User: How can a small helical protein grip a surface that mixes oily side chains with charged ones, covering the former without stranding the latter away from water? The target is a DUF2384 domain-containing protein from Pseudomonadota, and the binder has 72 residues.

Target sequence: MHTEINDENNIKLTQAVMHTLDEWKLDGEQILSIMSLPENVKVRHLSKFRRTDAFPDTPEVTERFRHVIGIIDALATSYPTNPRMSIFWMARKSKKFKNRTPIQVIVEDKLEGLVTIRKHLDCSYDWFGDSN

Starting binder: QKLEERLRIYEKRKERREKLIEYLEQRKEKEKKEKEKNPNFKKGGLGFAAFFLETYKPIFEYLFKQEEEFLQ

A model of the two together, with the target as the first chain:
Amino acid sequence: MHTEINDENNIKLTQAVMHTLDEWKLDGEQILSIMSLPENVKVRHLSKFRRTDAFPDTPEVTERFRHVIGIIDALATSYPTNPRMSIFWMARKSKKFKNRTPIQVIVEDKLEGLVTIRKHLDCSYDWFGDSN
Amino acid sequence: QKLEERLRIYEKRKERREKLIEYLEQRKEKEKKEKEKNPNFKKGGLGFAAFFLETYKPIFEYLFKQEEEFLQ
């Protein structure tokens, strides 16, 4: 039971992350780069992560995957009755990001961008990091 | 203490996640009824609530499991 649920959850979790990245209007090369997917994963392989496969569990993918999940959760809990605002916020330029959208921060800064955006959205993030 | 504050925040976030899922389920049911009334229904409306449910349910299940393990 636990093993079956975990496998299905991993696939569905991967699908949820892929759906979000698609809603941020990221292209395939951007997805490969932001998630640090292994070199043997090409743009044409991304469709299987939308339907049948879980992401590889490499340390690099797992770290970025966790940050994307944290961003989704923070956005969802910030806009519990208006989920469309989560997408709008990600697409709106802000002076706090040097006049970039949060999506642009992630595209340009990769892992550091994910951390920057997650820190802005998730007040609890610092208890899991090295913050004092 | 830092642990007690983290537990309070986790419980509040859990409550907000559950409320959001409930809201989206109600919204999805409403959109389903609207689709049955309108033969020219466009997919955009149904995709909205269903899209967020398909995204949020697995993520919240993952987070609940991680948070339970953290608390043990």

Expert: It needs nonpolar side chains that fit the surface and polar partners for the charges. The binder's first helix lies by the target's D73, P80, D122 and W127, and its second by the target's L13, A16, I69, I72 and P83. All structures and outcomes here are computed predictions, plausible but unverified by measurement.

User: The binder's I59, in the second helix, rests against the target's L13, A16 and I72. Assume I59M is introduced. Is binding predicted to drop?

Expert: Yes, it is predicted to drop. Methionine keeps L13 and I72 and reaches the target's I69 and D73, but leaves A16. The binder shifts and loses contacts elsewhere, so compact, branched isoleucine probably seats the helix better.

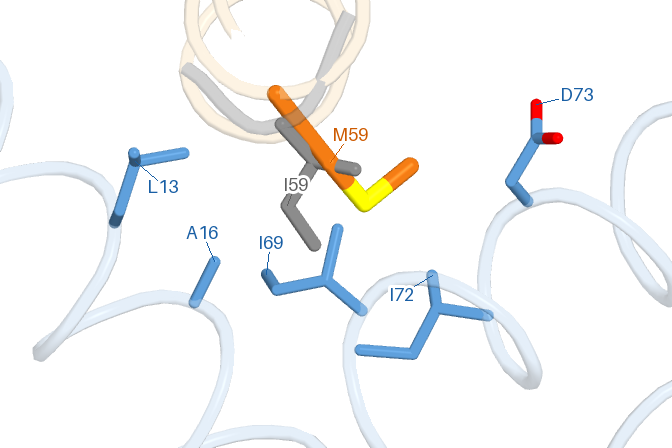
I59M near the target's L13, A16, I69, I72 and D73, with the old side chain gray, the new one orange and target residues blue. The close-ups each come from a single predicted structure, whose polar contacts are dashed; the text follows the consensus of the predictions, so the two can differ.

User: In the first helix, I9 touches the target's W127 and R17 forms a salt bridge with its D73. Does the I9F, R17Y candidate bind more tightly than the starting design?

Expert: No, predicted binding is far weaker, and the model finds no reliable placement for the binder. Losing the charge pair or crowding in two rings could be responsible.

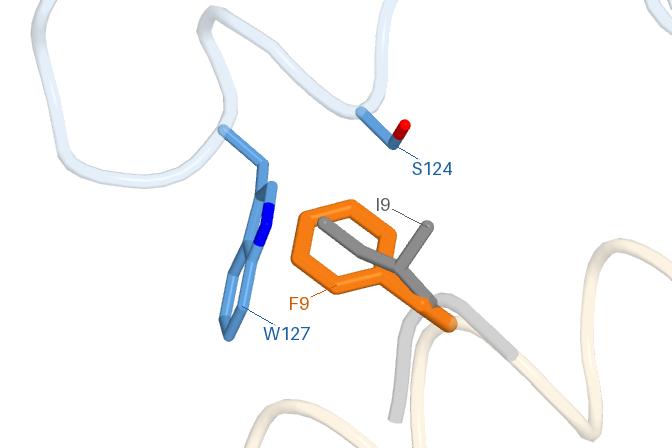
I9F beside the target's S124 and W127.

User: L24 grazes the target's P83, and P58 lies against its K12 and L13. After L24A and P58E, does the binder attach better?

Expert: No, it is predicted to attach less well. A24 has no lasting contact, while E58 keeps both neighbors and adds a salt bridge to K12. The binder shifts and its F52 leaves P83, which may outweigh the new charge pair.

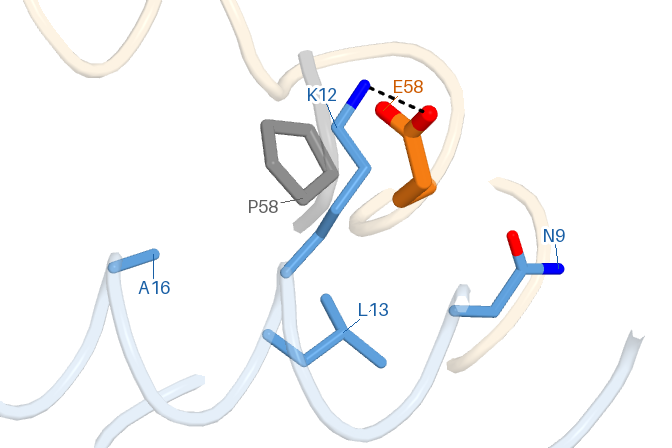
P58E near the target's K12 and L13.

User: R6 leans on the target's W127, and F60 on its D73 and A76. Explain what R6V with F60K does to binding.

Expert: The pair impairs predicted binding. V6 still touches W127, but K60 finds no stable partner and the binder moves. Losing the ring's packing is a plausible cause, though this candidate cannot separate the replacements.

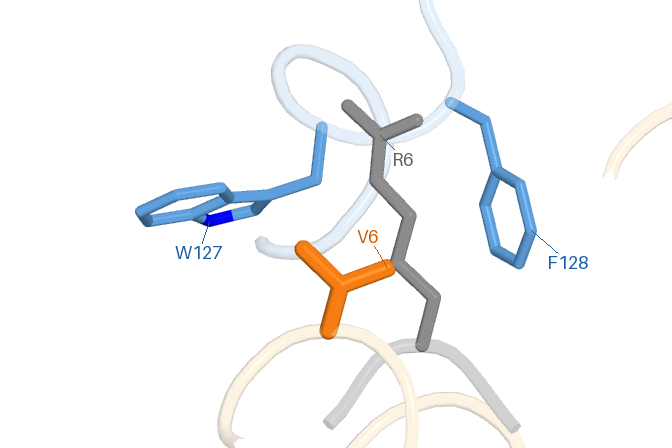
R6V beside the target's W127 and F128.

User: L20, in the first helix, touches the target's A76 and P80. Does L20V reduce affinity?

Expert: No, it raises predicted affinity. Valine keeps only P80, while the binder's Y23 gains the target's P83. A shorter side chain may let the helix settle more comfortably. The working design now carries L20V.

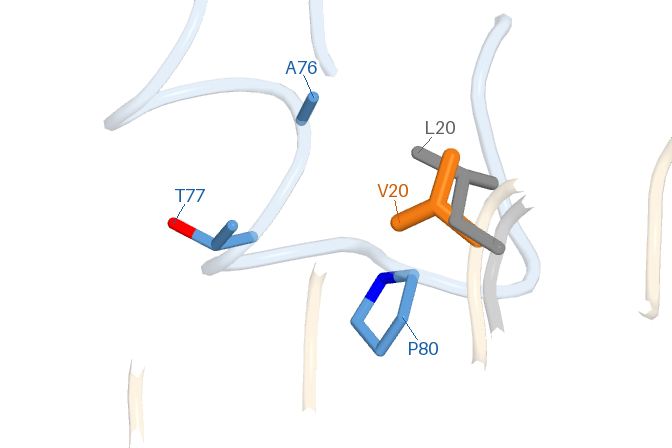
L20V near the target's A76, T77 and P80.

User: K65, in the second helix, just brushes the target's N6. Assume K65R is made. Is binding predicted to drop?

Expert: No, it is predicted to stay level. Arginine only skims the target's N9, so one peripheral positive charge seems as good as another. K65 stays.

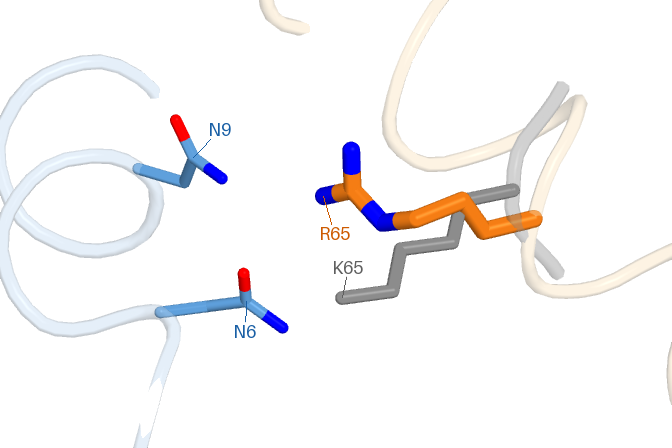
K65R near the target's N6 and N9.

User: R16 rests on the target's T77 and hydrogen-bonds to its backbone, while F52 covers the target's P83 and I87. Does the R16V, F52D candidate bind more tightly than the working design?

Expert: No, modelled binding is weaker. V16 touches T77 without the hydrogen bond, D52 makes no consistent contact, and the binder shifts. Aspartate probably suits that nonpolar patch poorly, though either replacement could contribute.

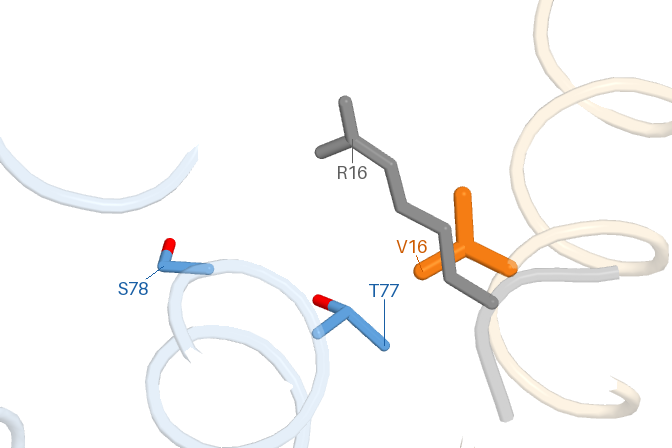
R16V beside the target's T77 and S78.

User: In the working design, R6 has no lasting target contact. After R6V alone, does the binder attach better?

Expert: No, it is predicted to attach about as before, and R6 stays. Valine touches the target's F128, while the binder's R13 loses its salt bridge to the target's D73. This points to F60K as the earlier liability, although that candidate lacked L20V.

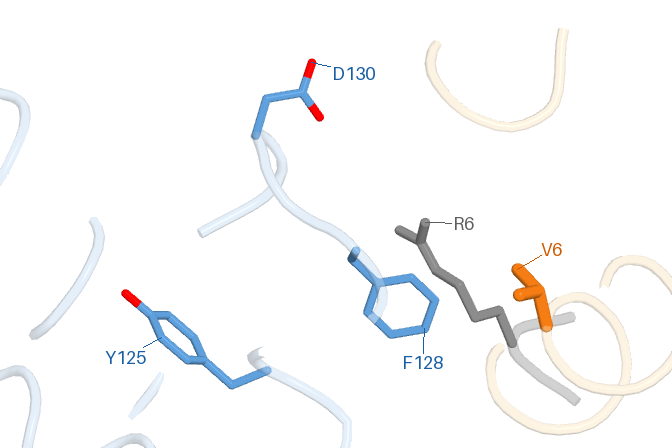
R6V near the target's Y125, F128 and D130.

User: Neither Q1, at the binder's tip, nor F70, late in the second helix, now touches the target steadily. Explain what Q1P with F70A does to binding.

Expert: Together they enhance predicted binding. P1 meets the target's W127, and both A70 and the binder's Y10 meet its F128, although R13 loses D73. Smaller side chains may let the target's rings nestle closer, but neither replacement can be credited alone. Both join the working design.

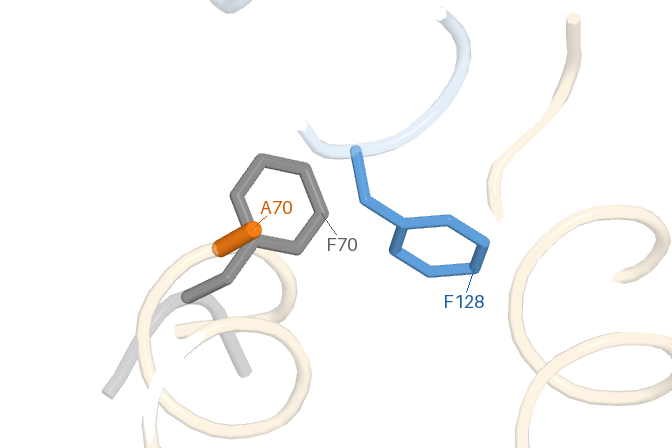
F70A beside the target's F128.

User: In the second helix, F48 lies on the target's P83 and R84, and Y62 on its L13 and I69. Do F48E and Y62L reduce affinity?

Expert: No, predicted affinity holds level. E48 gives up P83 but forms a salt bridge with R84, and L62 keeps only L13. The charge pair may offset the lost packing. Neither is kept from this candidate.

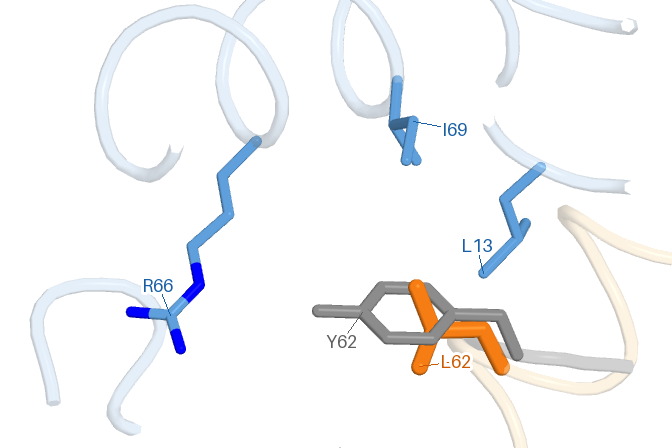
Y62L near the target's L13, R66 and I69.

User: R13 pairs with the target's D122, hydrogen-bonds to its S124 and touches its F128. Assume R13K is introduced. Is binding predicted to drop?

Expert: No, it is predicted to hold steady. Lysine loses F128 but preserves both polar links, suggesting that the positive, hydrogen-bonding tip matters most. R13 remains.

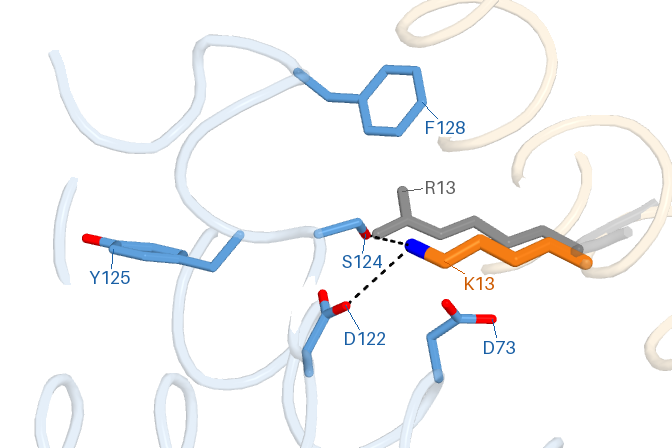
R13K near the target's D122, S124 and F128.

User: E5 grazes the target's W127, and R16 still touches its T77 and bonds to that backbone. Does the E5L, R16L candidate bind more tightly?

Expert: No, computed binding is essentially unchanged, and neither is adopted. L5 settles on W127 as the binder's P1 leaves it, and L16 touches T77 without the hydrogen bond. That bond looks dispensable, casting more suspicion on F52D earlier.

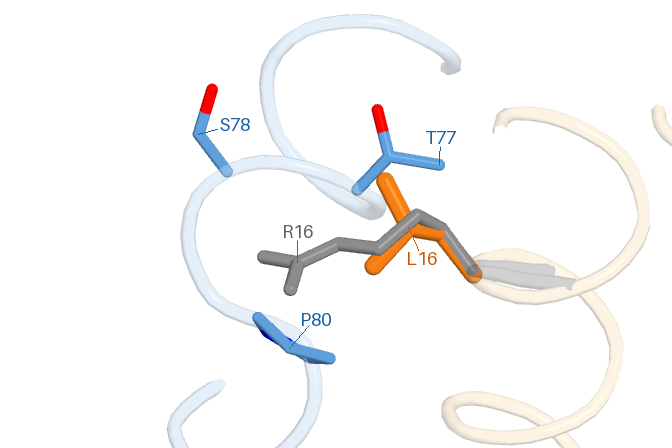
R16L near the target's T77, S78 and P80.

User: V20 touches the target's P80, and P58 its K12. After V20L and P58L, does the binder attach better?

Expert: No, it is predicted to attach far less well. L20 regains the target's A76 and L58 spreads over its N9, K12 and L13, but the binder's Y23 and F48 lose interactions around the target's T81, P83 and R84. Undoing the helpful valine probably explains some of this, while P58L's share is unknown.

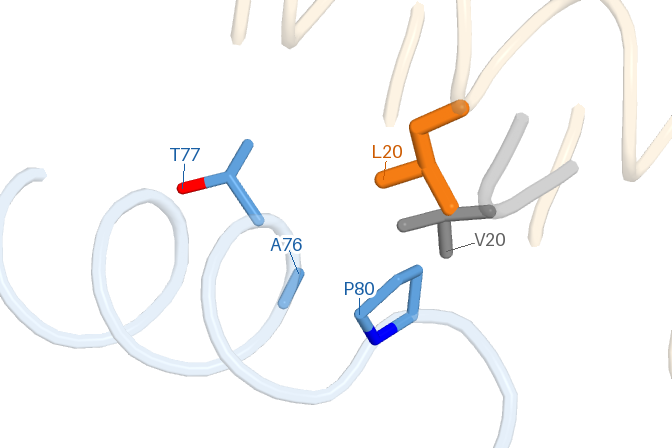
V20L near the target's A76, T77 and P80.

User: In the second helix, F51 lies against the target's H19 and E23, and E67 against its F128. Explain what F51Y with E67I does to binding.

Expert: The pair impairs modelled binding. Y51 hydrogen-bonds to E23 and the H19 backbone, but I67 loses F128, as do the binder's I9, Y10 and R13. Uncovering that ring may cost more than the new bonds repay.

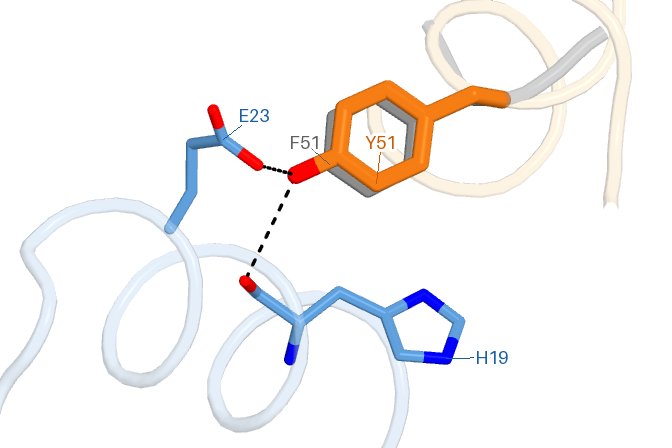
F51Y beside the target's H19 and E23.

User: F48 still lies on the target's P83 and R84, and T55 touches only its A16. Do F48E and T55F reduce affinity?

Expert: No, they raise predicted affinity. E48 forms a salt bridge with R84, and F55 spans the target's A16, H19 and I72, plausibly filling space that threonine leaves empty. F48E was neutral alongside Y62L, which hints that the ring matters more, but T55F is not tested alone. Both enter the working design.

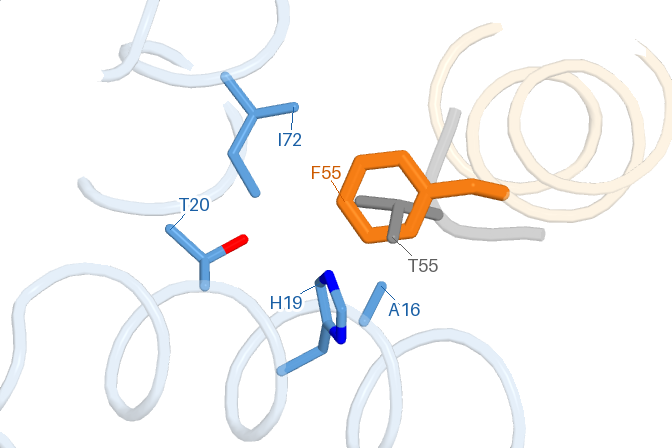
T55F near the target's A16, H19, T20 and I72.

User: R6 now hydrogen-bonds to the backbone of the target's W127 and touches its F128. Assume R6M is made. Is binding predicted to drop?

Expert: No, it is predicted to stay level. Methionine lies against both rings, perhaps compensating for the lost hydrogen bond. R6 is retained.

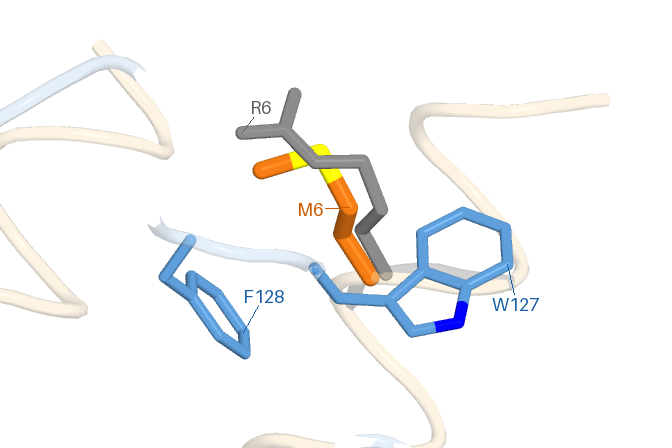
R6M beside the target's W127 and F128.

User: F41 sits in a binder loop, without stable target contact. Does the F41A candidate bind more tightly?

Expert: No, predicted binding is essentially the same. Alanine makes no lasting contact either, as expected away from the interface. F41 stays.

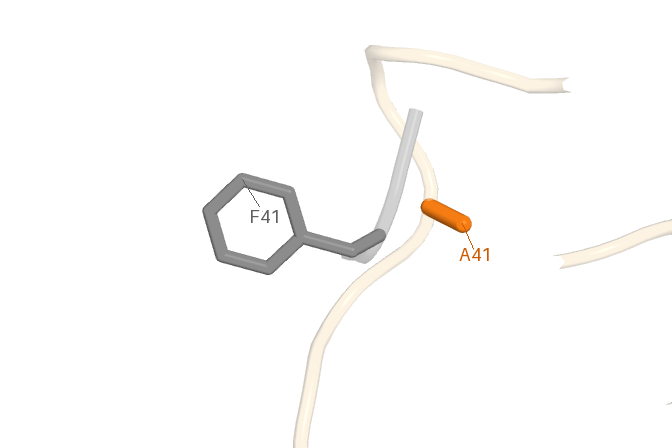
F41A, with no target residue close enough to be drawn.

User: R6 still engages the target's W127 and F128, while Y23 rests on its T81 and bonds to that backbone. After R6M and Y23A, does the binder attach better?

Expert: No, it is predicted to attach about as before. M6 again covers both rings, and A23 barely reaches the target's P80 and T81. Since R6M alone is neutral, the tyrosine seems to add little here. Neither is carried forward.

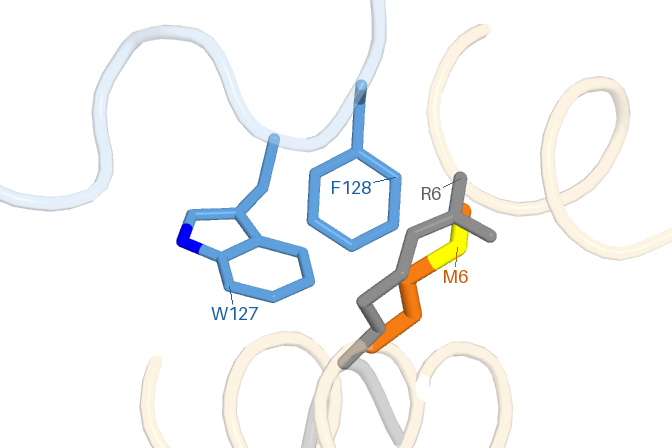
R6M against the target's W127 and F128.

User: R17 pairs with the target's D73, and F55 spans its A16, H19 and I72. Explain what R17I with F55M does to binding.

Expert: They greatly impair predicted binding. I17 only grazes the target's D73 and T77, and M55 keeps A16 and H19 but loses I72. The binder's R13 picks up D73, apparently without making up the loss. Both candidates lacking R17 fare very badly, which suggests its salt bridge matters, though each includes another replacement.

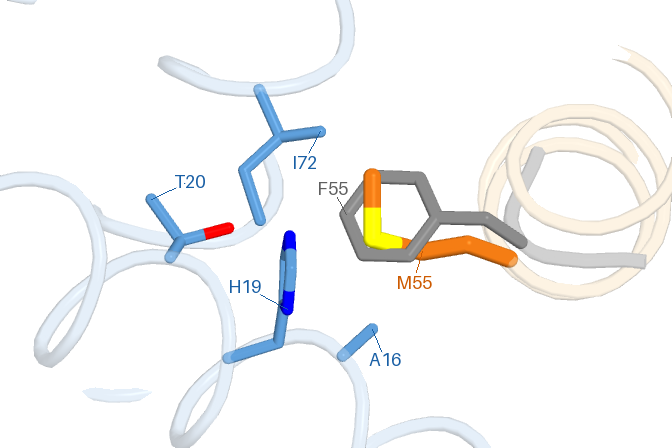
F55M near the target's A16, H19, T20 and I72.

User: Which design comes out best, and what does this target want?

Expert: The best carries Q1P, L20V, F48E, T55F and F70A. It is predicted to bind far better than the start, with a confidently modelled interface.

Final binder: PKLEERLRIYEKRKERREKVIEYLEQRKEKEKKEKEKNPNFKKGGLGEAAFFLEFYKPIFEYLFKQEEEALQ

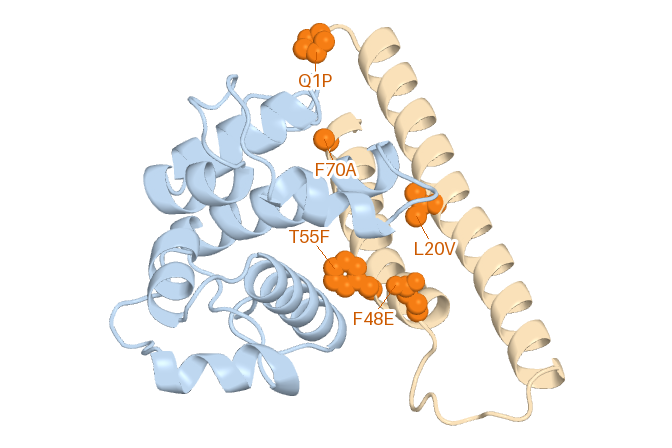
The final complex, with the target pale blue, the binder pale orange and side chains that differ from the start as orange spheres.

The predictions favor a nonpolar face on the binder's second helix: phenylalanine at 55 and isoleucine at 59 over the target's A16 and I72, supported by Y56, Y62 and L63, with F52 on the target's P83. They favor positive side chains facing the target's aspartates, with arginine at 17 for D73 and arginine or lysine at 13 for D122. Glutamate at 48 suits the target's R84. Compact valine fits best at 20, and the binder's P1, I9, Y10, E67 and A70 gather around the target's W127 and F128. Binder positions 6, 41 and 65 tolerate the replacements tried.

The predictions argue against leucine at 20 and methionine at 59. Less certainly, because those replacements come in pairs, they argue against removing R17, putting charges at 52 or 60, replacing P58, or uncovering the target's F128 in exchange for polar bonds elsewhere.